# Reshaping a minibinder against a C2 domain

The target was a C2 domain-containing protein from the jawed vertebrates, Gnathostomata, and the sequence used may be just one domain of it. The binding site took in a long beta strand near the target's N terminus, neighboring strands, a short helical region and the C-terminal tail.

Target sequence: MSGNSCQQWVPTHVLVTVLRGRGLQGKSKQGTSDAYAIIQLGKEKYSTGVAEKTTEPEWGEECTFELQPDALESGRLVLTVMHRGLVVQDVFLGQAVIQLGEVFHQSRCLKNHPLGENVDAHFF

Starting minibinder, 63 residues long: MKKKYFAYVQLWFKLNNGKKIYALIMPLYEDKKGEIEANIRYFRTKKALQKYYEKLIKEEEKQ

Predicted structure:
């Protein structure tokens, strides 16, 4: 039994830091946006503060999600960037869907690497 | 030429053995193929990720 099998590493939490946005569409008269980001995993949701009057918001905010047993099979982390409306509804600026299983399994192939390594991924 | 990214997101997986895995995810804003693509880079430490991220941002601002 011992010494001949690989231990199964299982993630228990994922910490998400929304570092910044870039090149966002400006929705104001000055060509900027009052941007915020929403991070969602299943029923759990986190919204950043609003970065005002910018197309390159620097949020740097982080949140932690506790992972359910099926997170690697079906967990999808959804990043949505919005413009805050004052009188009208908020406006969609962009979205990315991150499949946690794909990110995690690729990272296992890179263990013991001292340097970062680019990996192409598809997001829908 | 550098690809256009609309966001920079750091992920940190906490494993049941106490180890950590960091990934920097850079979704593209525009893709001529009609699909959204992303580059992902993996790091063993947060410090290594932050160093790469700062270099990347600095280089893009020179463009």
């Amino acid at each position: 039994m011992s010494g001949n099998s690989c231990q199964q590493w299982v993630p228990t939490h994922v910490l998400v830091t929304v570092l910044r946005g870039r090149g966002l569409q400006g929705k104001s008269k000055q060509g900027t946006s009052d941007a915020y980001a929403i991070i969602q995993l299943g029923k759990e949701k986190y919204s950043t503060g609003v970065a005002e009057k910018t197309t390159e918001p620097e949020w740097g905010e982080e949140c932690t999600f506790e992972l359910q047993p099926d997170a690697l099979e079906s967990g999808r982390l959804v990043l949505t960037v919005m413009h805050r409306g004052l009188v009208v509804q908020d406006v969609f600026l962009g979205q990315a869907v991150i499949q946690l299983g794909e990110v995690f399994h690729q990272s296992r192939c890179l263990k013991n690497h001292p340097l970062g390594e680019n990996v192409d991924a598809h997001f829908f | 030429m550098k690809k256009k990214y609309f966001a920079y997101v750091q992920l940190w997986f906490k494993l049941n053995n106490g180890k950590k895995i960091y990934a920097l995810i850079m979704p593209l804003y525009e893709d001529k193929k009609g699909e959204i693509e992303a580059n992902i880079r993996y790091f063993r430490t947060k410090k290594a990720l932050q160093k790469y991220y700062e270099k990347l941002i600095k280089e893009e601002e020179k463009q």

Every structure and change in binding described here was predicted by computer, and none was observed in an experiment. A script chose the substitutions, and each design was built on the running best and compared with it.

## The first strand and its approach

The first design changed phenylalanine 6 to histidine and tryptophan 12 to lysine, both on the binder's first strand. Phe6 had lain against the target's Gly94, Gln95 and Ala96, and Trp12 against its Leu15. The variant's predicted interaction gained strength over the starting design, making it the running best.

Both positions kept their backbone hydrogen bonds, to the target's Arg22 and Leu15 respectively, and Lys12 still touched Leu15. His6 gave up the old ring's contacts, while the binder's Val9 reached the target's Leu79 and its Lys14 met His13 and Leu15. Shedding aromatic bulk may have let the strand settle differently, though neither substitution can be credited alone.

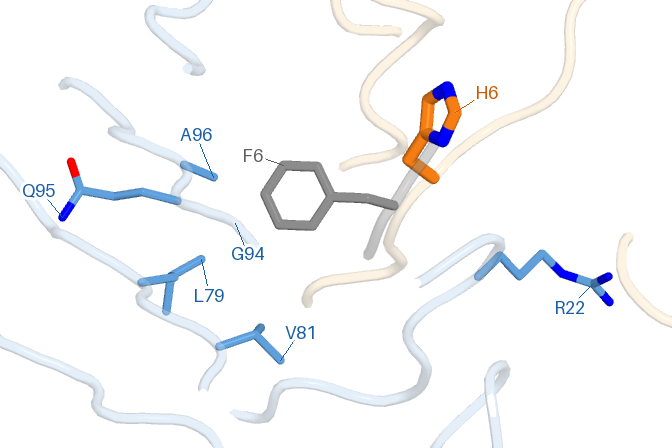
Phenylalanine 6 to histidine, with the old side chain in gray, the new one in orange and target residues, including Arg22, Gly94, Gln95 and Ala96, in blue. Here and below, any dashes link polar atoms that lie close in one sampled model; the text goes by what most predictions agree on, which may be fewer bonds.

Next came tyrosine 5 to leucine and alanine 7 to leucine, where the binder's opening loop entered that strand. Tyr5 had only grazed the target's Arg22, and Ala7 its Arg20 and Gly21. The predicted effect on binding was an improvement over the running best, and both leucines were carried forward.

Leu5 now nestled against the target's Leu24 and Val81, and Leu7 also reached Val81. These nonpolar side chains probably covered a hydrophobic patch that the old pair had left unused.

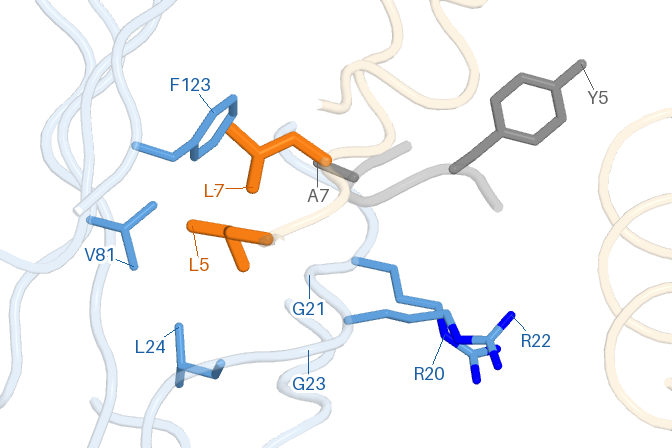
Tyrosine 5 to leucine and alanine 7 to leucine near the target's Arg22, Leu24 and Val81, with the old binder laid onto the new pose.

Farther along the strand, tyrosine 8 went to tryptophan and glutamine 10 to alanine. Tyr8 had rested against the target's Arg20 and Arg22, and Gln10 against its Leu19. With this pair in the binder, predicted affinity held, and the running best stayed in place.

The new residues preserved those contacts, along with backbone hydrogen bonds to the target's Thr17, Leu19 and Arg20. Either aromatic ring could apparently lie along the arginines, and position 10 seemed to need little side chain.

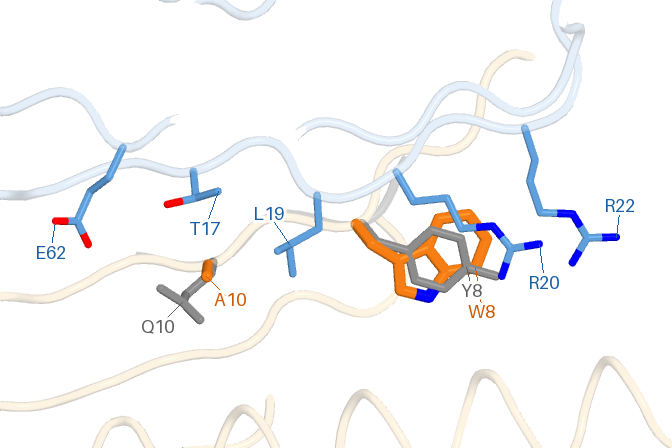
Tyrosine 8 to tryptophan and glutamine 10 to alanine, beside the target's Thr17, Leu19, Arg20 and Arg22.

## The middle of the first strand and the third strand

Another design combined leucine 11 to lysine with isoleucine 36 to threonine. Leu11, on the first strand, had sat against the target's Val14 and Val16, while Ile36, on the third, had just brushed its Ala121. Under this variant, interaction with the target was predicted to be strongly disfavored, and the pair was dropped.

The modeled complex was too uncertain for new contacts to be read. Burying a charge among valines is costly, which makes Lys11 the likelier cause, but it was never tested alone.

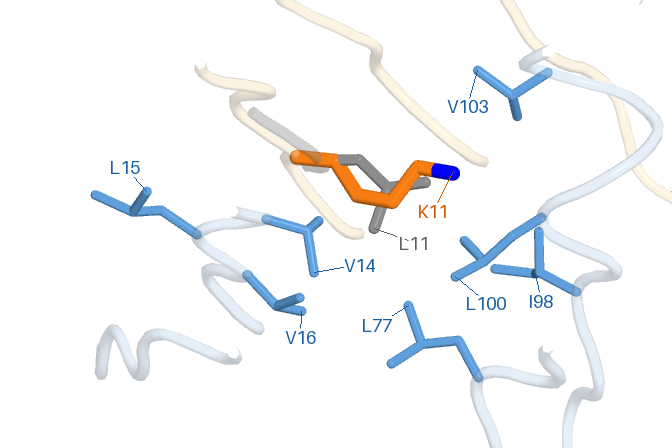
Leucine 11 to lysine, with the target's Val14, Val16, Leu77, Ile98 and Leu100 nearby.

At the end of the third strand and just beyond, phenylalanine 43 became leucine and arginine 44 became phenylalanine. Neither original residue had touched the target consistently. The resulting binder fell far short of the running best in predicted binding and was discarded.

Phe44 found the target's Leu110 and Leu43 skimmed Asn118, but the binder's Tyr42 lost its packing against Val103. These small shifts do not explain so large a loss. The substitutions may have disturbed the binder's own fold.

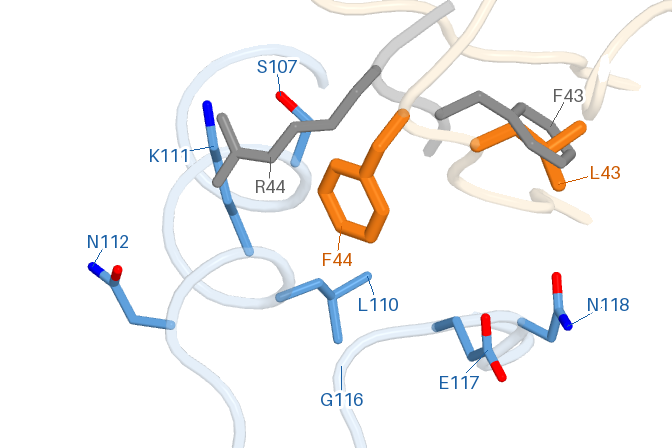
Phenylalanine 43 to leucine and arginine 44 to phenylalanine, near the target's Leu110 and Asn118.

## Around the two ends of the first strand

Leucine 5 to methionine was paired with asparagine 17 to aspartate, in the loops at opposite ends of the first strand. Leu5 had touched the target's Leu24 and Val81, and Asn17 its Trp9. Modeling suggested that the binder retained its affinity, so the running best was unchanged.

Met5 covered the same patch and extended to the target's Gly94, while Asp17 had no lasting partner. The binder's Ile21 picked up contact with Trp9. Methionine appeared to be a fair hydrophobic stand-in for leucine here.

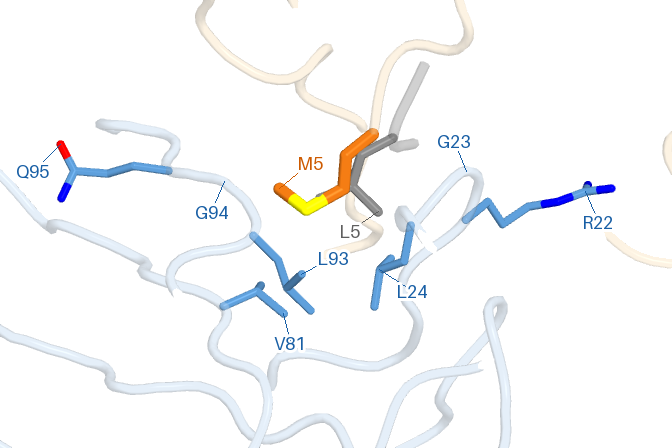
Leucine 5 to methionine, beside the target's Leu24, Val81 and Gly94.

The following design changed leucine 15 to isoleucine and isoleucine 57 to glutamine. Leu15, closing the first strand, had contacted the target's Trp9, Val10, Pro11 and Phe104, and Ile57, in the binder's helix, had leaned on its Arg20. The predicted interaction kept the strength of the running best, and neither substitution was adopted.

Ile15 maintained its predecessor's contacts apart from Val10. Gln57 traded packing for hydrogen bonds to the target's Arg20 and Arg22, plausibly an even exchange, since arginine offers both a greasy stem and a polar tip.

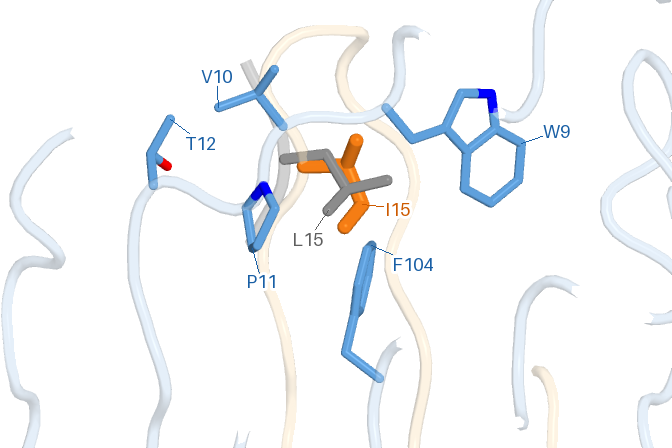
Leucine 15 to isoleucine, among the target's Trp9, Val10, Pro11 and Phe104.

Then asparagine 16 went to serine and isoleucine 21 to methionine. Asn16, in the loop, had touched the target's Trp9 and hydrogen-bonded to the backbone of Val10. Ile21, on the second strand, had been at the fringe of the target's Phe104 and Ser107. The predicted effect on binding was neutral, and the running best stood.

Ser16 preserved the bonding to Val10, and Met21 made fuller contact with Phe104 and Ser107. The extra packing may have been too peripheral to matter.

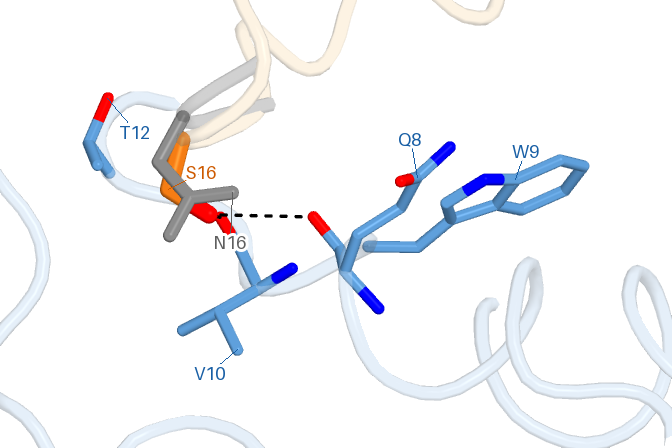
Asparagine 16 to serine, near the target's Trp9, Val10 and Thr12.

## Across the binder's sheet

A broader design made valine 9 to isoleucine, asparagine 17 to tryptophan, leucine 24 to tyrosine and tyrosine 42 to tryptophan. Val9 had touched the target's Leu79 and Asn17 its Trp9, while Leu24, on the second strand, had hardly reached Leu19. Tyr42 had lain along the target's Val103, Gln106, Ser107 and Leu110, hydrogen-bonding to the backbone of Val103. With these substitutions, predicted affinity fell sharply, and all were abandoned.

Ile9 still met Leu79, Trp17 touched Gln8 and Trp9, and Tyr24 made no reliable contact. Trp42 kept the packing without the hydrogen bond. Every replacement was larger, and the binder's positions 10, 14 and 15 lost contacts, so crowding is plausible, but no single cause can be picked out.

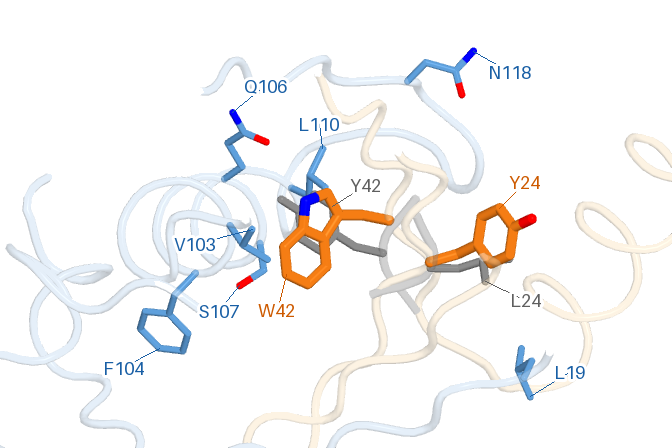
Tyrosine 42 to tryptophan and leucine 24 to tyrosine, with the target's Leu19, Val103, Gln106, Ser107 and Leu110.

Tyrosine 8 to leucine came with leucine 28 to phenylalanine. Tyr8 had lain along the target's Arg20 and Arg22, and Leu28, on the second strand, had lightly touched its Ala96. Interaction was predicted to be heavily disfavored under this variant, which was set aside.

Leu8 kept the backbone hydrogen bonds but left both arginines for the target's Leu19, and Phe28 found no stable partner. Since tryptophan had preserved the arginine contacts, losing a flat ring that can interact with their positive charges is a reasonable explanation. Phe28 may share the blame.

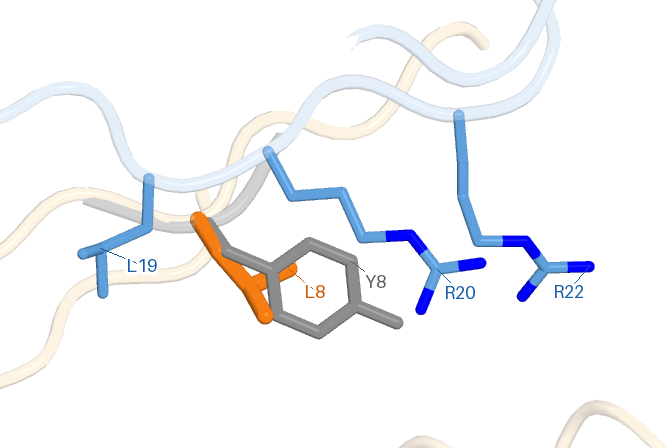
Tyrosine 8 to leucine, beside the target's Leu19, Arg20 and Arg22.

## The paired strand, its loop and the binder's helix

The next design introduced glutamine 10 to glutamate and asparagine 16 to aspartate. Gln10 had touched the target's Leu19 and paired with its Thr17 backbone, while Asn16 had touched Trp9 and bonded to Val10. This binder matched the running best in predicted binding and did not replace it.

The hydrogen bonds survived. Glu10 sat near the target's like-charged Glu62, while the binder's Glu61 gained a salt bridge to the target's Arg20. The repulsion and attraction may have been weak, or may have offset each other.

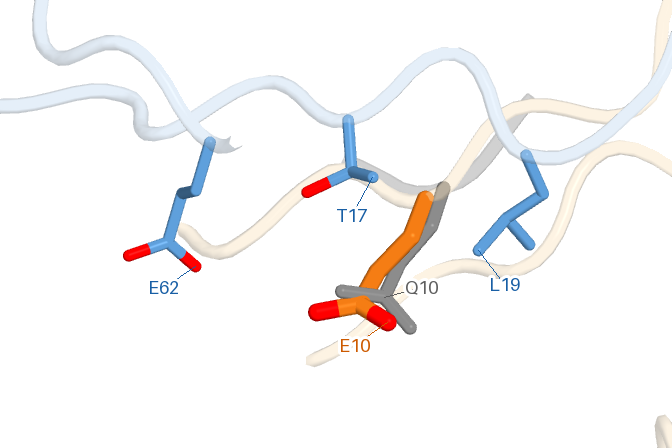
Glutamine 10 to glutamate, near the target's Thr17, Leu19 and Glu62.

Phenylalanine 13 to isoleucine was tested with asparagine 16 to proline. Phe13, on the first strand, had reached the target's Pro11, Val14, Leu100, Val103 and Phe104, and Asn16 had bonded to its Val10. Modeling suggested that affinity was retained, leaving the running best as it was.

Ile13 touched only Pro11 and Phe104. Pro16, which has no backbone hydrogen to donate, lost the bonds and rested against Val10 and Thr12. New contacts from the binder's His6, Ile21 and Ile36 may have compensated, but the tolerance is not readily explained.

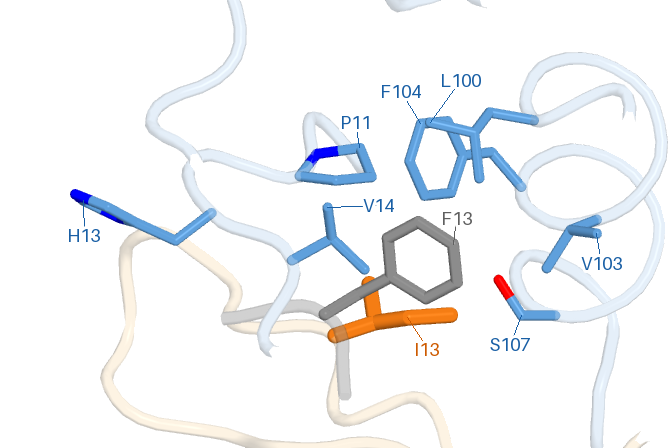
Phenylalanine 13 to isoleucine, among the target's Pro11, Val14, Leu100, Val103 and Phe104.

Arginine 44 to methionine was joined by isoleucine 57 to leucine. Arg44 had lacked a regular target partner, and Ile57 had touched the target's Arg20. The variant's predicted interaction stayed level with the running best, and the pair was not kept.

Met44 also stayed clear of the target, and Leu57 took over the Arg20 contact, so little seemed to change at either position.

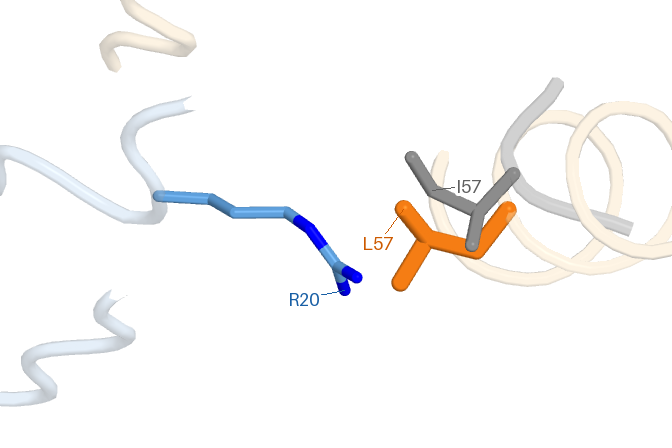
Isoleucine 57 to leucine, beside the target's Arg20.

## The third strand and the target's tail

Another design combined glutamine 10 to alanine, leucine 15 to phenylalanine, isoleucine 36 to serine and tyrosine 42 to phenylalanine. Gln10 had touched the target's Leu19, and Leu15 its Trp9, Val10, Pro11 and Phe104. Ile36 had grazed the target's Ala121, while Tyr42 had lain against the helical region and bonded to Val103. The predicted effect was an improvement in binding, and this became the running best.

Ala10 kept its contacts, Phe15 kept all but Phe104, and Phe42 packed as before without the hydrogen bond. The most striking change was at Ser36, which hydrogen-bonded to the backbone of the target's Val97, paired backbones with Phe123 and touched both residues. A small polar side chain may have let the third strand close up against the tail, though serine's contribution was not isolated.

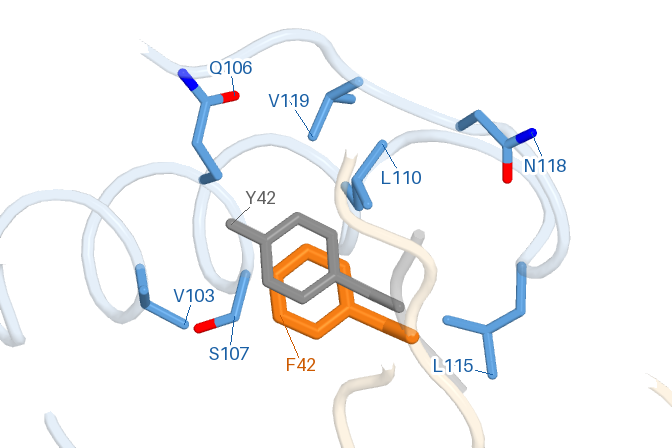
Tyrosine 42 to phenylalanine, against the target's Val103, Gln106, Ser107 and Leu110.

On that same strand, alanine 38 went to leucine and isoleucine 40 to phenylalanine. Ala38 had paired backbones with the target's Ala121, and Ile40 with its Val119, while also touching Val103 and Ala121. With these substitutions, predicted affinity fell, and they were not carried forward.

The pose shifted and both pairings disappeared. Leu38 now met the target's Ile98 and Glu102, and Phe40 its Val103 and Gln106. The added bulk probably pried the strand away from the tail.

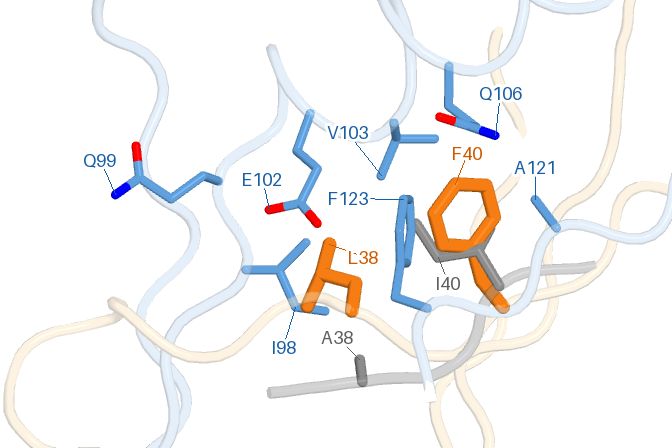
Alanine 38 to leucine and isoleucine 40 to phenylalanine, near the target's Ile98, Glu102, Val103, Gln106 and Ala121.

Tyrosine 8 to tryptophan was also tried with asparagine 39 to methionine. Tyr8 had rested on the target's Arg20 and Arg22, and Asn39, on the third strand, had hydrogen-bonded to its Asp120. Interaction was predicted to be disfavored under this variant, so the running best remained.

Trp8 reproduced tyrosine's contacts, but Met39 could only lean against Asp120. The binder's Glu35 also lost the target's His122, and its Leu28 lost Phe123. Because Trp8 had been tolerated in an earlier background, losing the polar partner for Asp120 is the likelier cause.

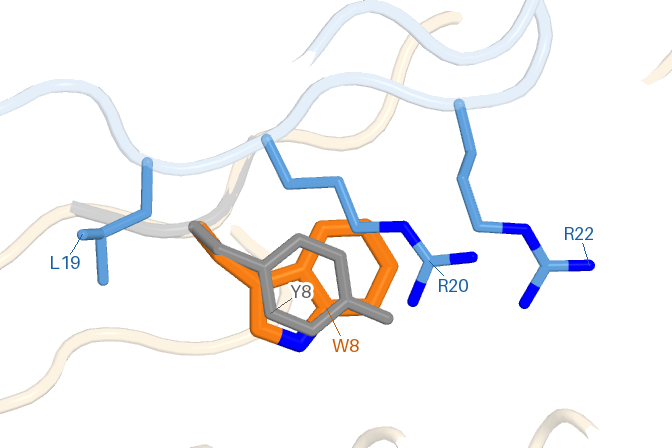
Tyrosine 8 to tryptophan, beside the target's Leu19, Arg20 and Arg22.

## The whole interface

The best design overall carried Leu5, His6, Leu7, Ala10, Lys12, Phe15, Ser36 and Phe42. It was predicted to bind far better than the starting design, with a confidently modeled interface.

Its sequence: MKKKLHLYVALKFKFNNGKKIYALIMPLYEDKKGESEANIRFFRTKKALQKYYEKLIKEEEKQ

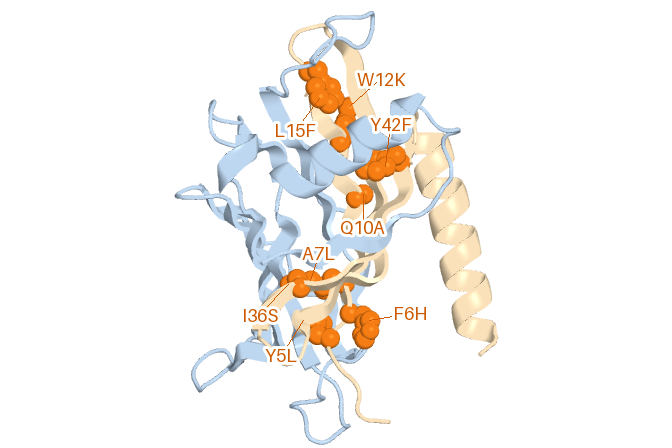
The final complex, with the target in pale blue, the binder in pale orange and side chains that differ from the start as orange spheres.

The predictions favored a binder that pairs backbones along two stretches: its first strand and following loop with the target's Val10 to Arg22, and its third strand with the target's Val119 to Phe123. On the binder's first strand and its approach, they favored aliphatic side chains at 5 and 7 for the patch around the target's Val81, an aromatic ring at 8 for its Arg20 and Arg22, and nonpolar residues at 11, 13 and 15. Large aromatics appeared unnecessary at 6 and 12, and binder positions 10, 16 and 57 accepted varied chemistry.

On the third strand, the predictions favored serine at 36, compact residues at 38 and 40, a hydrogen-bonding partner for the target's Asp120 at 39, and a phenyl ring at 42 against the helical region. They argued against a charge at 11, losing the ring at 8, crowding the strand that meets the tail, and the paired change to leucine at 43 and phenylalanine at 44. Because substitutions always came in groups, each single-position preference remains an inference.